Mutating a minibinder against ATP synthase subunit delta

The target was ATP synthase subunit delta from Gammaproteobacteria, possibly a single domain of it, and the binder was a helical protein of 67 residues. Every structure described here, and every gain, loss or tie, was a computational estimate rather than a measurement.

Target sequence: MTELATLARPYAEAAFKRAKETGNAGKWAEALQFLALTVQDADMAEIVNNPRVSNEKIQQLLLDICQDQVDAEAINLLKLLIQNGKLKLLPKIWTLYEEYKAEDEGYVNVDLYSAYALTKAEQNKYVAMLEKQLKKKVNAVVSIDKSLIGGILAKAGDKVLDGSVSGQLHQLAKRL

Starting binder: MSFLKKILEKFVKRNKNESEEYKKLTKQLLELLEEDDPDFDEALKVMKKMIVIRVKREQKKRKKKKR

Computed backbone of the complex, before any changes:
């Protein structure tokens, strides 16, 4: 757990509590993802981090982009983060929120990194193996990382899953 | 060269999105920036639409149905 996660946790907890109160956990997840991806966009990050751009200009730009894309509660969170100089927390706020949602709904979020694009059938086999080993439902997101030598790497949150798990997944895939 | 024009030119150079809507917006932004006295207010409106498309595309890429 990084220092950034510690600072982000109160915001993620507040959003998740609100989402539970209003029955909108999926809607909050989509909103936080949109906000996080907006601030992570390379061109947006360059603007937001430029010392020549005032907080007022940053707020105007982000509201213009986001105001029609997310609901008012997410916009209020965005405004609070801008005013407190905490925009950099948004990606971690989203990640922690997703962990809270996964725990509440009984699944594990796993990032699969693959040297090659995976077919749906291949993805389903990796997910099935992960569910067997983790004894929980798995929600997998696949990313391409061509620097991988062993073919597949699996992460649950910030933790890399055991290399023998990845090795077994790779050997299973070869038998297709 | 104004600060804003420099940012918008860099933005166009990073264009990797191939949707027809995005390609139209890229062309519009280039045409606005090539004018002798560019309308930067309009250029910014085009940029904001392009950012929304980029973010929505990334959301769709990350959205996965577990089987």
């Amino acid at each position: 757990m990084t220092e950034l996660a510690t600072l982000a946790r109160p915001y993620a907890e507040a959003a998740f509590k609100r989402a539970k109160e209003t029955g909108n956990a999926g809607k909050w997840a989509e909103a936080l993802q949109f906000l996080a991806l907006t601030v992570q966009d390379a061109d947006m990050a360059e603007i937001v981090n430029n010392p020549r751009v005032s907080n007022e200009k940053i707020q105007q730009l982000l509201l213009d982009i986001c105001q029609d894309q997310v609901d008012a509660e997410a916009i209020n969170l965005l405004k609070l983060l801008i005013q407190n100089g905490k925009l950099k927390l948004l990606p971690k706020i989203w990640t922690l929120y997703e962990e809270y949602k996964a725990e509440d709904e009984g699944y594990v979020n796993v990032d699969l990194y693959s040297a090659y694009a995976l077919t749906k059938a291949e993805q389903n086999k990796y997910v099935a193996m992960l569910e067997k080993q983790l004894k929980k439902k798995v929600n997998a997101v696949v990313s391409i990382d061509k620097s991988l030598i062993g073919g597949i790497l699996a992460k649950a949150g910030d933790k890399v899953l055991d290399g023998s798990v990845s090795g077994q997944l790779h050997q299973l895939a070869k038998r297709l | 060269m104004s600060f804003l024009k420099k940012i918008l030119e860099k933005f166009v150079k990073r264009n990797k999105n191939e949707s027809e809507e995005y390609k139209k917006l890229t062309k519009q932004l280039l045409e606005l920036l090539e004018e002798d006295d560019p309308d930067f207010d309009e250029a910014l409106k085009v940029m904001k639409k392009m950012i929304v498309i980029r973010v929505k595309r990334e959301q769709k890429k990350r959205k996965k149905k577990k089987r």

The starting design sat on the target through helices 1 and 3. From helix 1, F3 rested on target N50 and V53, I7 on target I47, and F11 on target D43. Binder K10 formed a salt bridge with target E46, and R14, in the following loop, paired with target D43 and E46.

Along helix 3, K48 lay across target L61, D64 and I65, pairing with the aspartate. Binder I51 packed against target M44 and I65, V52 against target Q69, and V55 against target F34, L37 and T38, while R54 bridged to target D41 and D43. Farther along, binder E58 met target L37, Q59 hydrogen-bonded to target Q33 and the E30 backbone, R62 leaned on target W94, and K63 paired with target E30.

Each candidate was built on the baseline, the best design up to that point, and compared with it. Mutations always refer to the binder.

Candidate 1. With I51->R and K63->I, both in helix 3, the baseline was predicted to remain the far better binder. The candidate could not be placed on the target with confidence, so there were no new contacts to read. The isoleucine at 51 had sat against the nonpolar target residues M44 and I65, where a charged arginine would probably be costly to bury. The isoleucine at 63 could not keep the lysine's salt bridge to target E30. Either mutation may have contributed, and both were dropped.

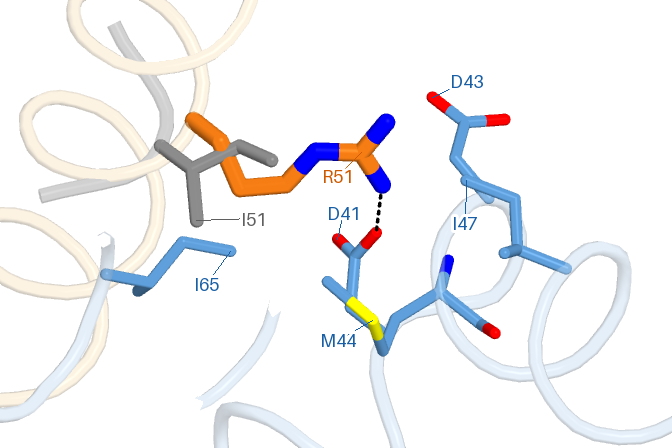
I51->R near target M44, I47 and I65, with the old side chain in gray, the new one in orange and target residues in blue. These views use one predicted model apiece and draw its polar contacts as dashes; the discussion ignores those that don't recur across predictions.

Candidate 2. F3->W in helix 1 and M47->F in helix 3 were predicted to strengthen binding. The tryptophan kept the contact with target V53 and met R52 in place of N50. At position 47, methionine had only grazed target L61, whereas phenylalanine packed against target M44 and I47. Larger aromatic surfaces plausibly covered these nonpolar groups more fully, although the gain could not be divided between the two mutations. This candidate became the baseline.

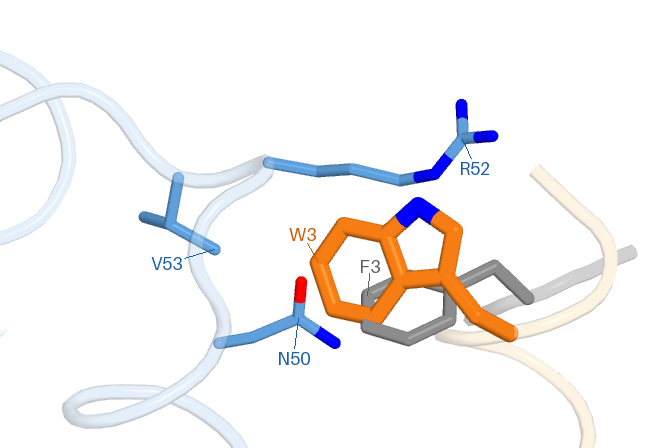
F3->W beside target N50, R52 and V53.

Candidate 3. According to the prediction, L4->Y in helix 1 and E58->W in helix 3 made the binder worse at holding the target. L4 had made no consistent contact, and the tyrosine only brushed target K57. The tryptophan lay on target L37, just as the glutamate had. The added bulk thus bought almost no new interface, though the contacts did not show why the result was a loss. Neither mutation was kept.

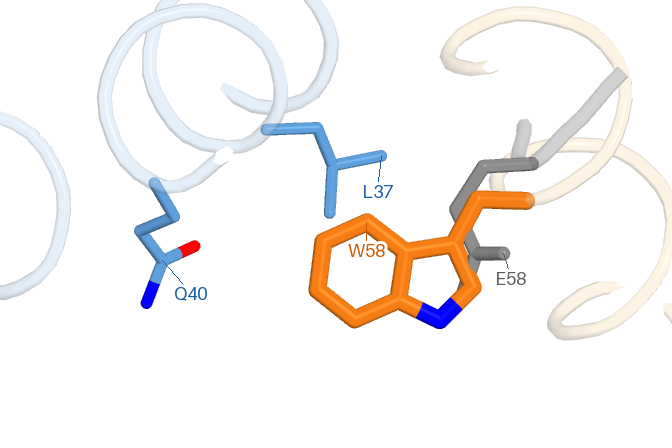
E58->W with target L37 and Q40.

Candidate 4. In terms of predicted binding, L44->H in helix 3 was a step backward from the baseline. The leucine had been in marginal contact with target K57. The histidine packed on target L61 and hydrogen-bonded to target D64, and binder F47 also reached L61. Meanwhile, binder K48 lost its packing on L61 and its salt bridge to D64. The histidine seemed to take over a neighbor's partners, and its polar ring may have been a poor cover for L61, but the cause of the loss was uncertain. L44 stayed.

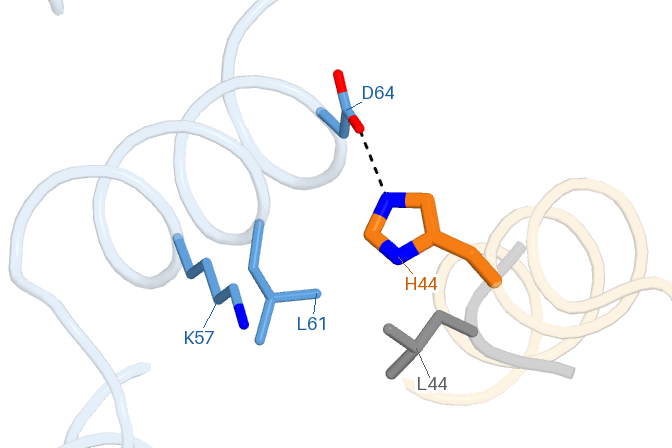
L44->H among target K57, L61 and D64.

Candidate 5. On this prediction, I7->V in helix 1 and Q59->F in helix 3 made binding weaker. The valine still touched target I47, with a smaller side chain. The phenylalanine packed on target E30, Q33 and L37, giving up the glutamine's hydrogen bonds and its contact with target F34. Binder V52 also came away from target Q69. Thinner packing at 7 or an awkward ring at 59 could each have been responsible, and the pair was discarded.

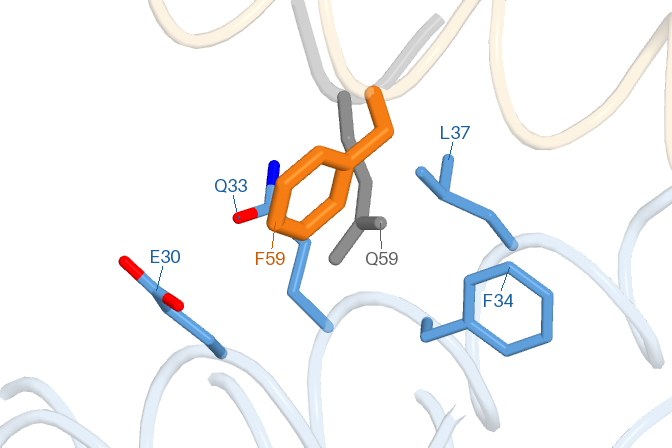
Q59->F with target E30, Q33, F34 and L37.

Candidate 6. With K10->F in helix 1 and E58->D in helix 3, the baseline was again expected to be the better binder. The phenylalanine lost the lysine's salt bridge to target E46 and only skimmed target D43. The aspartate, a methylene shorter than glutamate, hardly reached target L37. Both positions gave up contact with little in return, which may account for the loss, and neither mutation was carried forward.

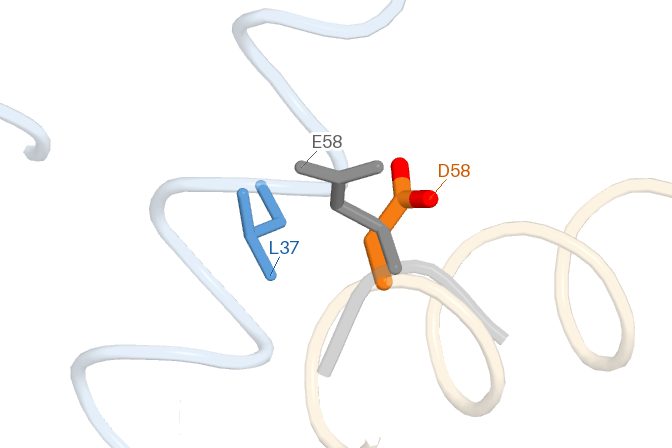
E58->D next to target L37.

Candidate 7. I7->F in helix 1 strengthened predicted binding. The isoleucine had packed only on target I47, while the phenylalanine spread across target D43, E46 and I47. Binder W3 lost its contact with target R52. Because this mutation came alone, the gain could be assigned to it. The likely reason was that a broad ring could cover both the isoleucine and the carbon portions of the acidic residues beside it. This became the baseline.

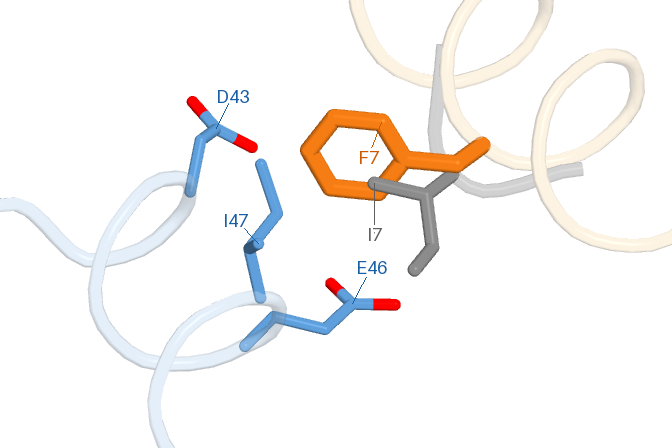
I7->F against target D43, E46 and I47.

Candidate 8. According to the prediction, F11->V in helix 1 and K48->A in helix 3 made the binder better at holding the target. The valine still packed on target D43. The alanine stayed against target D64 and I65 but lost the salt bridge and the contact with L61. Elsewhere, binder D41 gained a salt bridge to target K57, binder F47 exchanged target I47 for D43, and binder K66 left target N139. Smaller side chains may have let the helices settle differently, but neither mutation could be credited alone. Both entered the baseline.

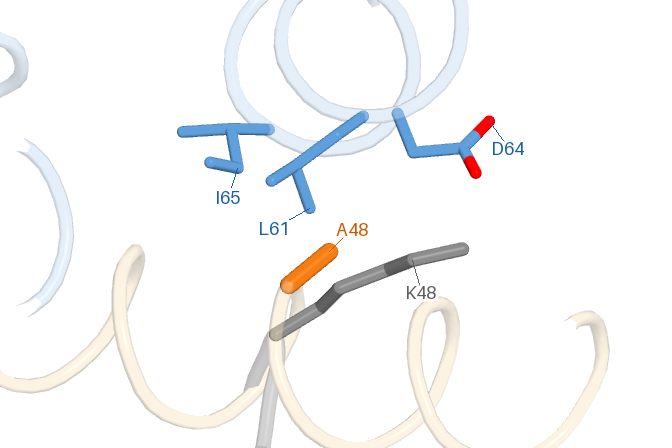
K48->A facing target L61, D64 and I65.

Candidate 9. For predicted binding, V55->W in helix 3 was a step backward. The valine had fitted against target F34, L37 and T38, and the tryptophan kept only F34 and L37. Its neighbors suffered too: binder V52 and K56 lost their contacts with target Q69, and binder E58 lost target L37. This pattern suggested that the indole was too large for the site and pushed that stretch of helix away. V55 was retained.

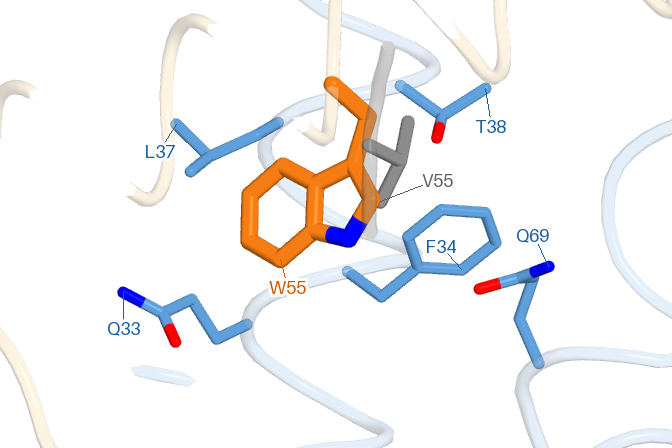
V55->W among target Q33, F34, L37, T38 and Q69.

Candidate 10. On this prediction, R54->K in helix 3 made binding little different. The lysine preserved the salt bridges to target D41 and D43, losing only the arginine's packing against that D41. A positive charge within reach of the acidic pair appeared to matter more than the group carrying it. The baseline kept R54.

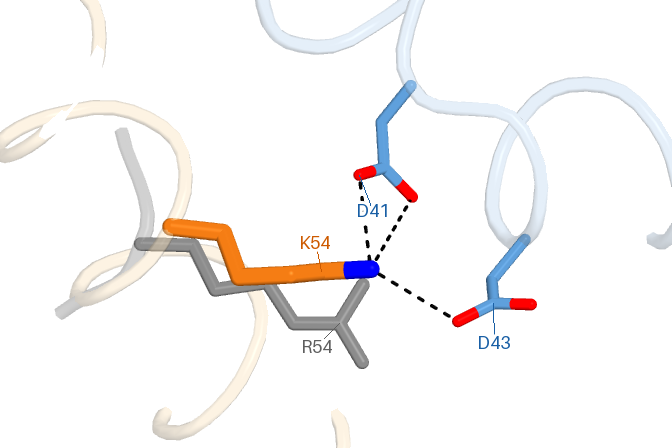
R54->K with target D41 and D43.

Candidate 11. With K65->R, at the end of helix 3, the baseline was roughly matched as a predicted binder. Both side chains packed against V141, on a strand of the target. The contact presumably used the aliphatic stem that lysine and arginine share, leaving the guanidinium with nothing to add. K65 remained.

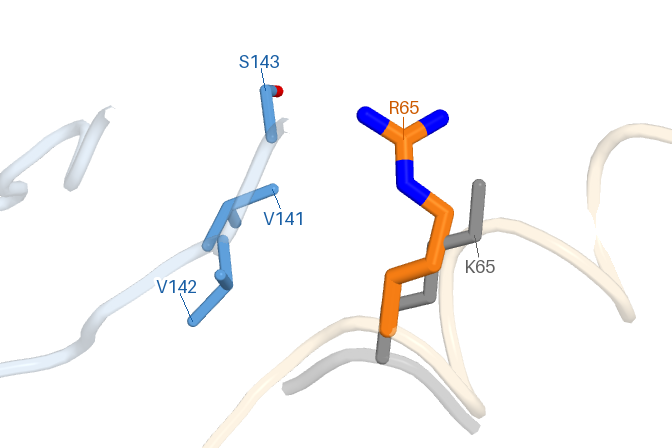
K65->R beside target V141, V142 and S143.

Candidate 12. K45->I and R62->A, both in helix 3, left predicted binding about unchanged. Position 45 only grazed target D64 with either side chain. In this baseline, R62 made just glancing contact with target Q33, L37 and W94, and the alanine kept a faint touch on Q33. Both positions seemed peripheral, with little to lose. The pair was not adopted.

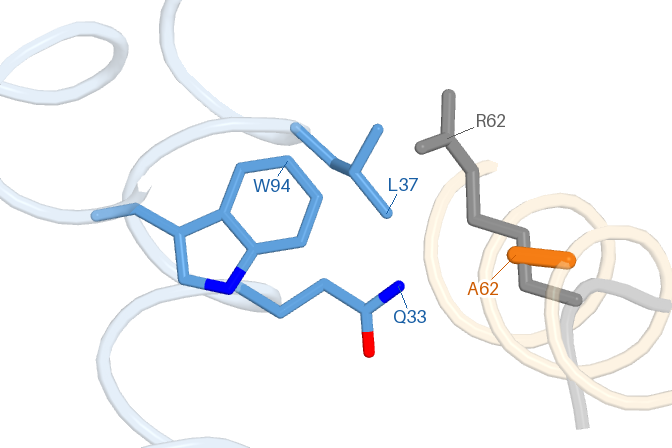
R62->A near target Q33, L37 and W94.

Candidate 13. According to the prediction, F7->H in helix 1 and R67->H at the C-terminus made the binder about as good at holding the target as before. H7 kept the ring packing on target D43, E46 and I47 and added hydrogen bonds to E46 and the D43 backbone. Binder W3 gained target E46 and binder F47 regained target I47, but binder K10 lost its salt bridge. H67 stayed on target V127 without the arginine's salt bridge to target E131 or the backbone hydrogen bond to target A140. Gains and losses may have cancelled, and the baseline stood.

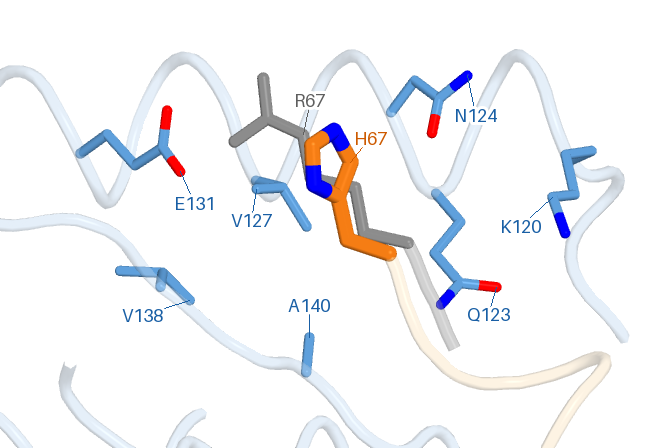
R67->H with target residues including V127, E131 and A140.

Candidate 14. In terms of predicted binding, E58->M and R62->I in helix 3 were neither a clear gain nor a clear loss. The methionine had only a light hold on target L37, where the glutamate had packed, while the isoleucine turned a glancing contact with L37 into a firm one. Binder R14 also gained packing on target D43. Coverage of the leucine apparently just passed from one binder position to the other. Neither mutation was kept.

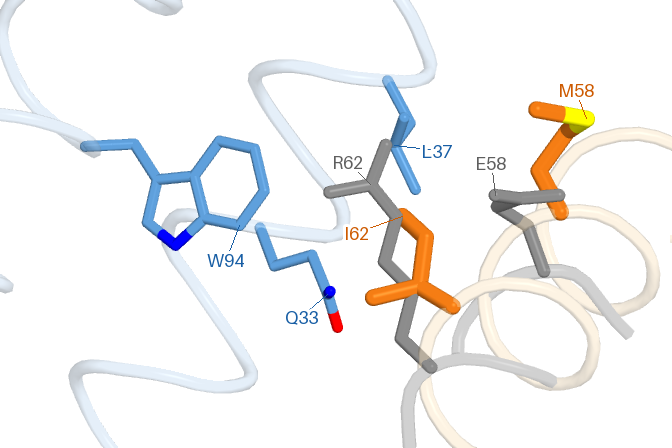
E58->M and R62->I near target Q33, L37 and W94.

Candidate 15. On this prediction, I51->V and K56->A in helix 3 made little difference to binding. The valine still packed on target M44 and I65, so a smaller branched, nonpolar residue seemed sufficient there. The alanine lost the hydrogen bond to target Q69 and merely brushed target F34. Binder K63 gained packing on target E30, while binder Q59 lost its packing on target Q33. The baseline was unchanged.

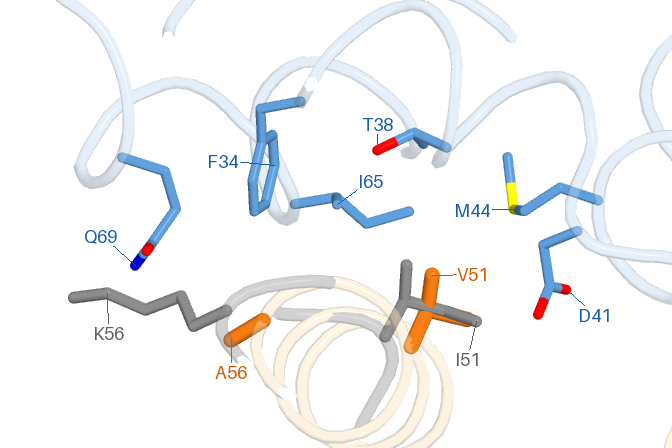
I51->V and K56->A with target F34, M44, I65 and Q69.

Candidate 16. With R14->Y in the loop after helix 1 and K66->R in the tail, the baseline was predicted to be about equalled. The tyrosine gave up the salt bridge to target D43 and found no stable partner, while the arginine packed on target V141 as the lysine had. The R14 bridge may have been worth little, perhaps because binder R54 also paired with D43. Both mutations were set aside.

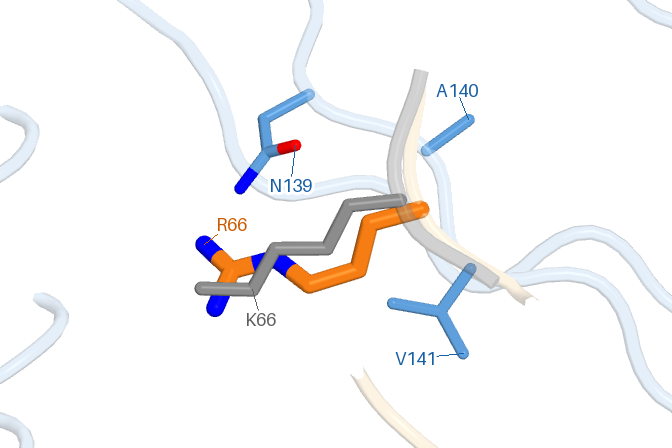
K66->R alongside target N139, A140 and V141.

Candidate 17. A48->K and Q59->M in helix 3 left predicted binding much as it was. The lysine recovered its packing on target L61 and its salt bridge to target D64, while the bridge from binder D41 to target K57 disappeared. The methionine packed on target E30, Q33 and F34 without the glutamine's hydrogen bonds. Binder R14, F47 and R62 gained packing on target D43, I47 and W94, respectively, and binder W3 lost target I47. The two salt bridges looked like alternatives, and the hydrogen bonds at 59 seemed replaceable. The baseline was kept.

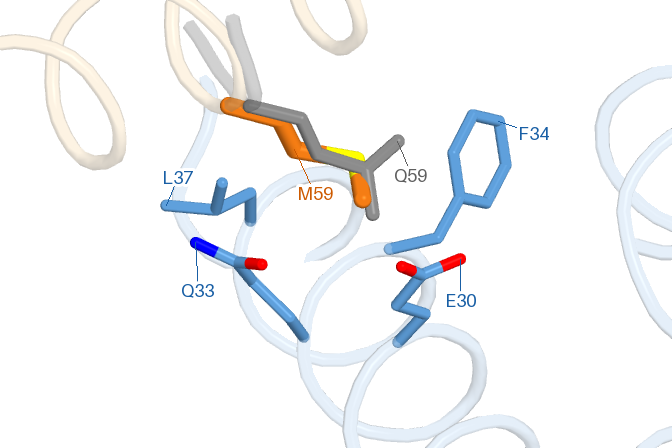
Q59->M with target E30, Q33, F34 and L37.

The best design overall was candidate 8, carrying F3->W, I7->F, F11->V, M47->F and K48->A. It was predicted to bind far better than the starting design, with a confidently modelled interface.

Final binder: MSWLKKFLEKVVKRNKNESEEYKKLTKQLLELLEEDDPDFDEALKVFAKMIVIRVKREQKKRKKKKR

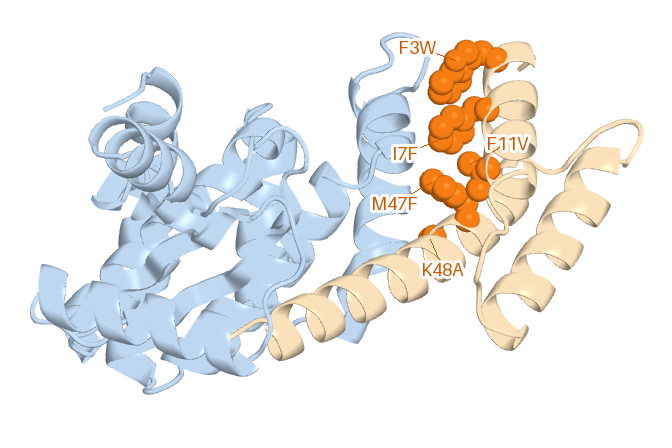
The whole final complex, with the target in pale blue, the binder in pale orange and the side chains that differ from the start as orange spheres.

For this target, the predictions favored aromatic cover over the surface running from target D43 to V53. The clearest case was a ring at binder position 7, where phenylalanine beat isoleucine, and histidine held level in a paired change. W3 and F47 were favored together, as were the smaller V11 and A48. On helix 3, the predictions favored compact, branched, nonpolar residues: isoleucine or valine at 51 against target M44 and I65, and valine at 55 against target F34, L37 and T38. Either arginine or lysine at 54 served the target's acidic D41 and D43. Binder positions 14, 45, 56, 62 and 65 to 67 tolerated the substitutions tried, as did 59 with methionine.

The predictions argued against tryptophan at 55 and histidine at 44, each tested alone. Arginine at 51 was the likeliest culprit in the largest loss, though it was never isolated. Aromatic residues at 4, 10, 58 and 59, valine at 7 and aspartate at 58 appeared only in losing pairs, so they remained suspect. Overall, the predictions favored side chains sized to the surface they faced, and an extra hydrogen bond or salt bridge did not reliably bring a gain.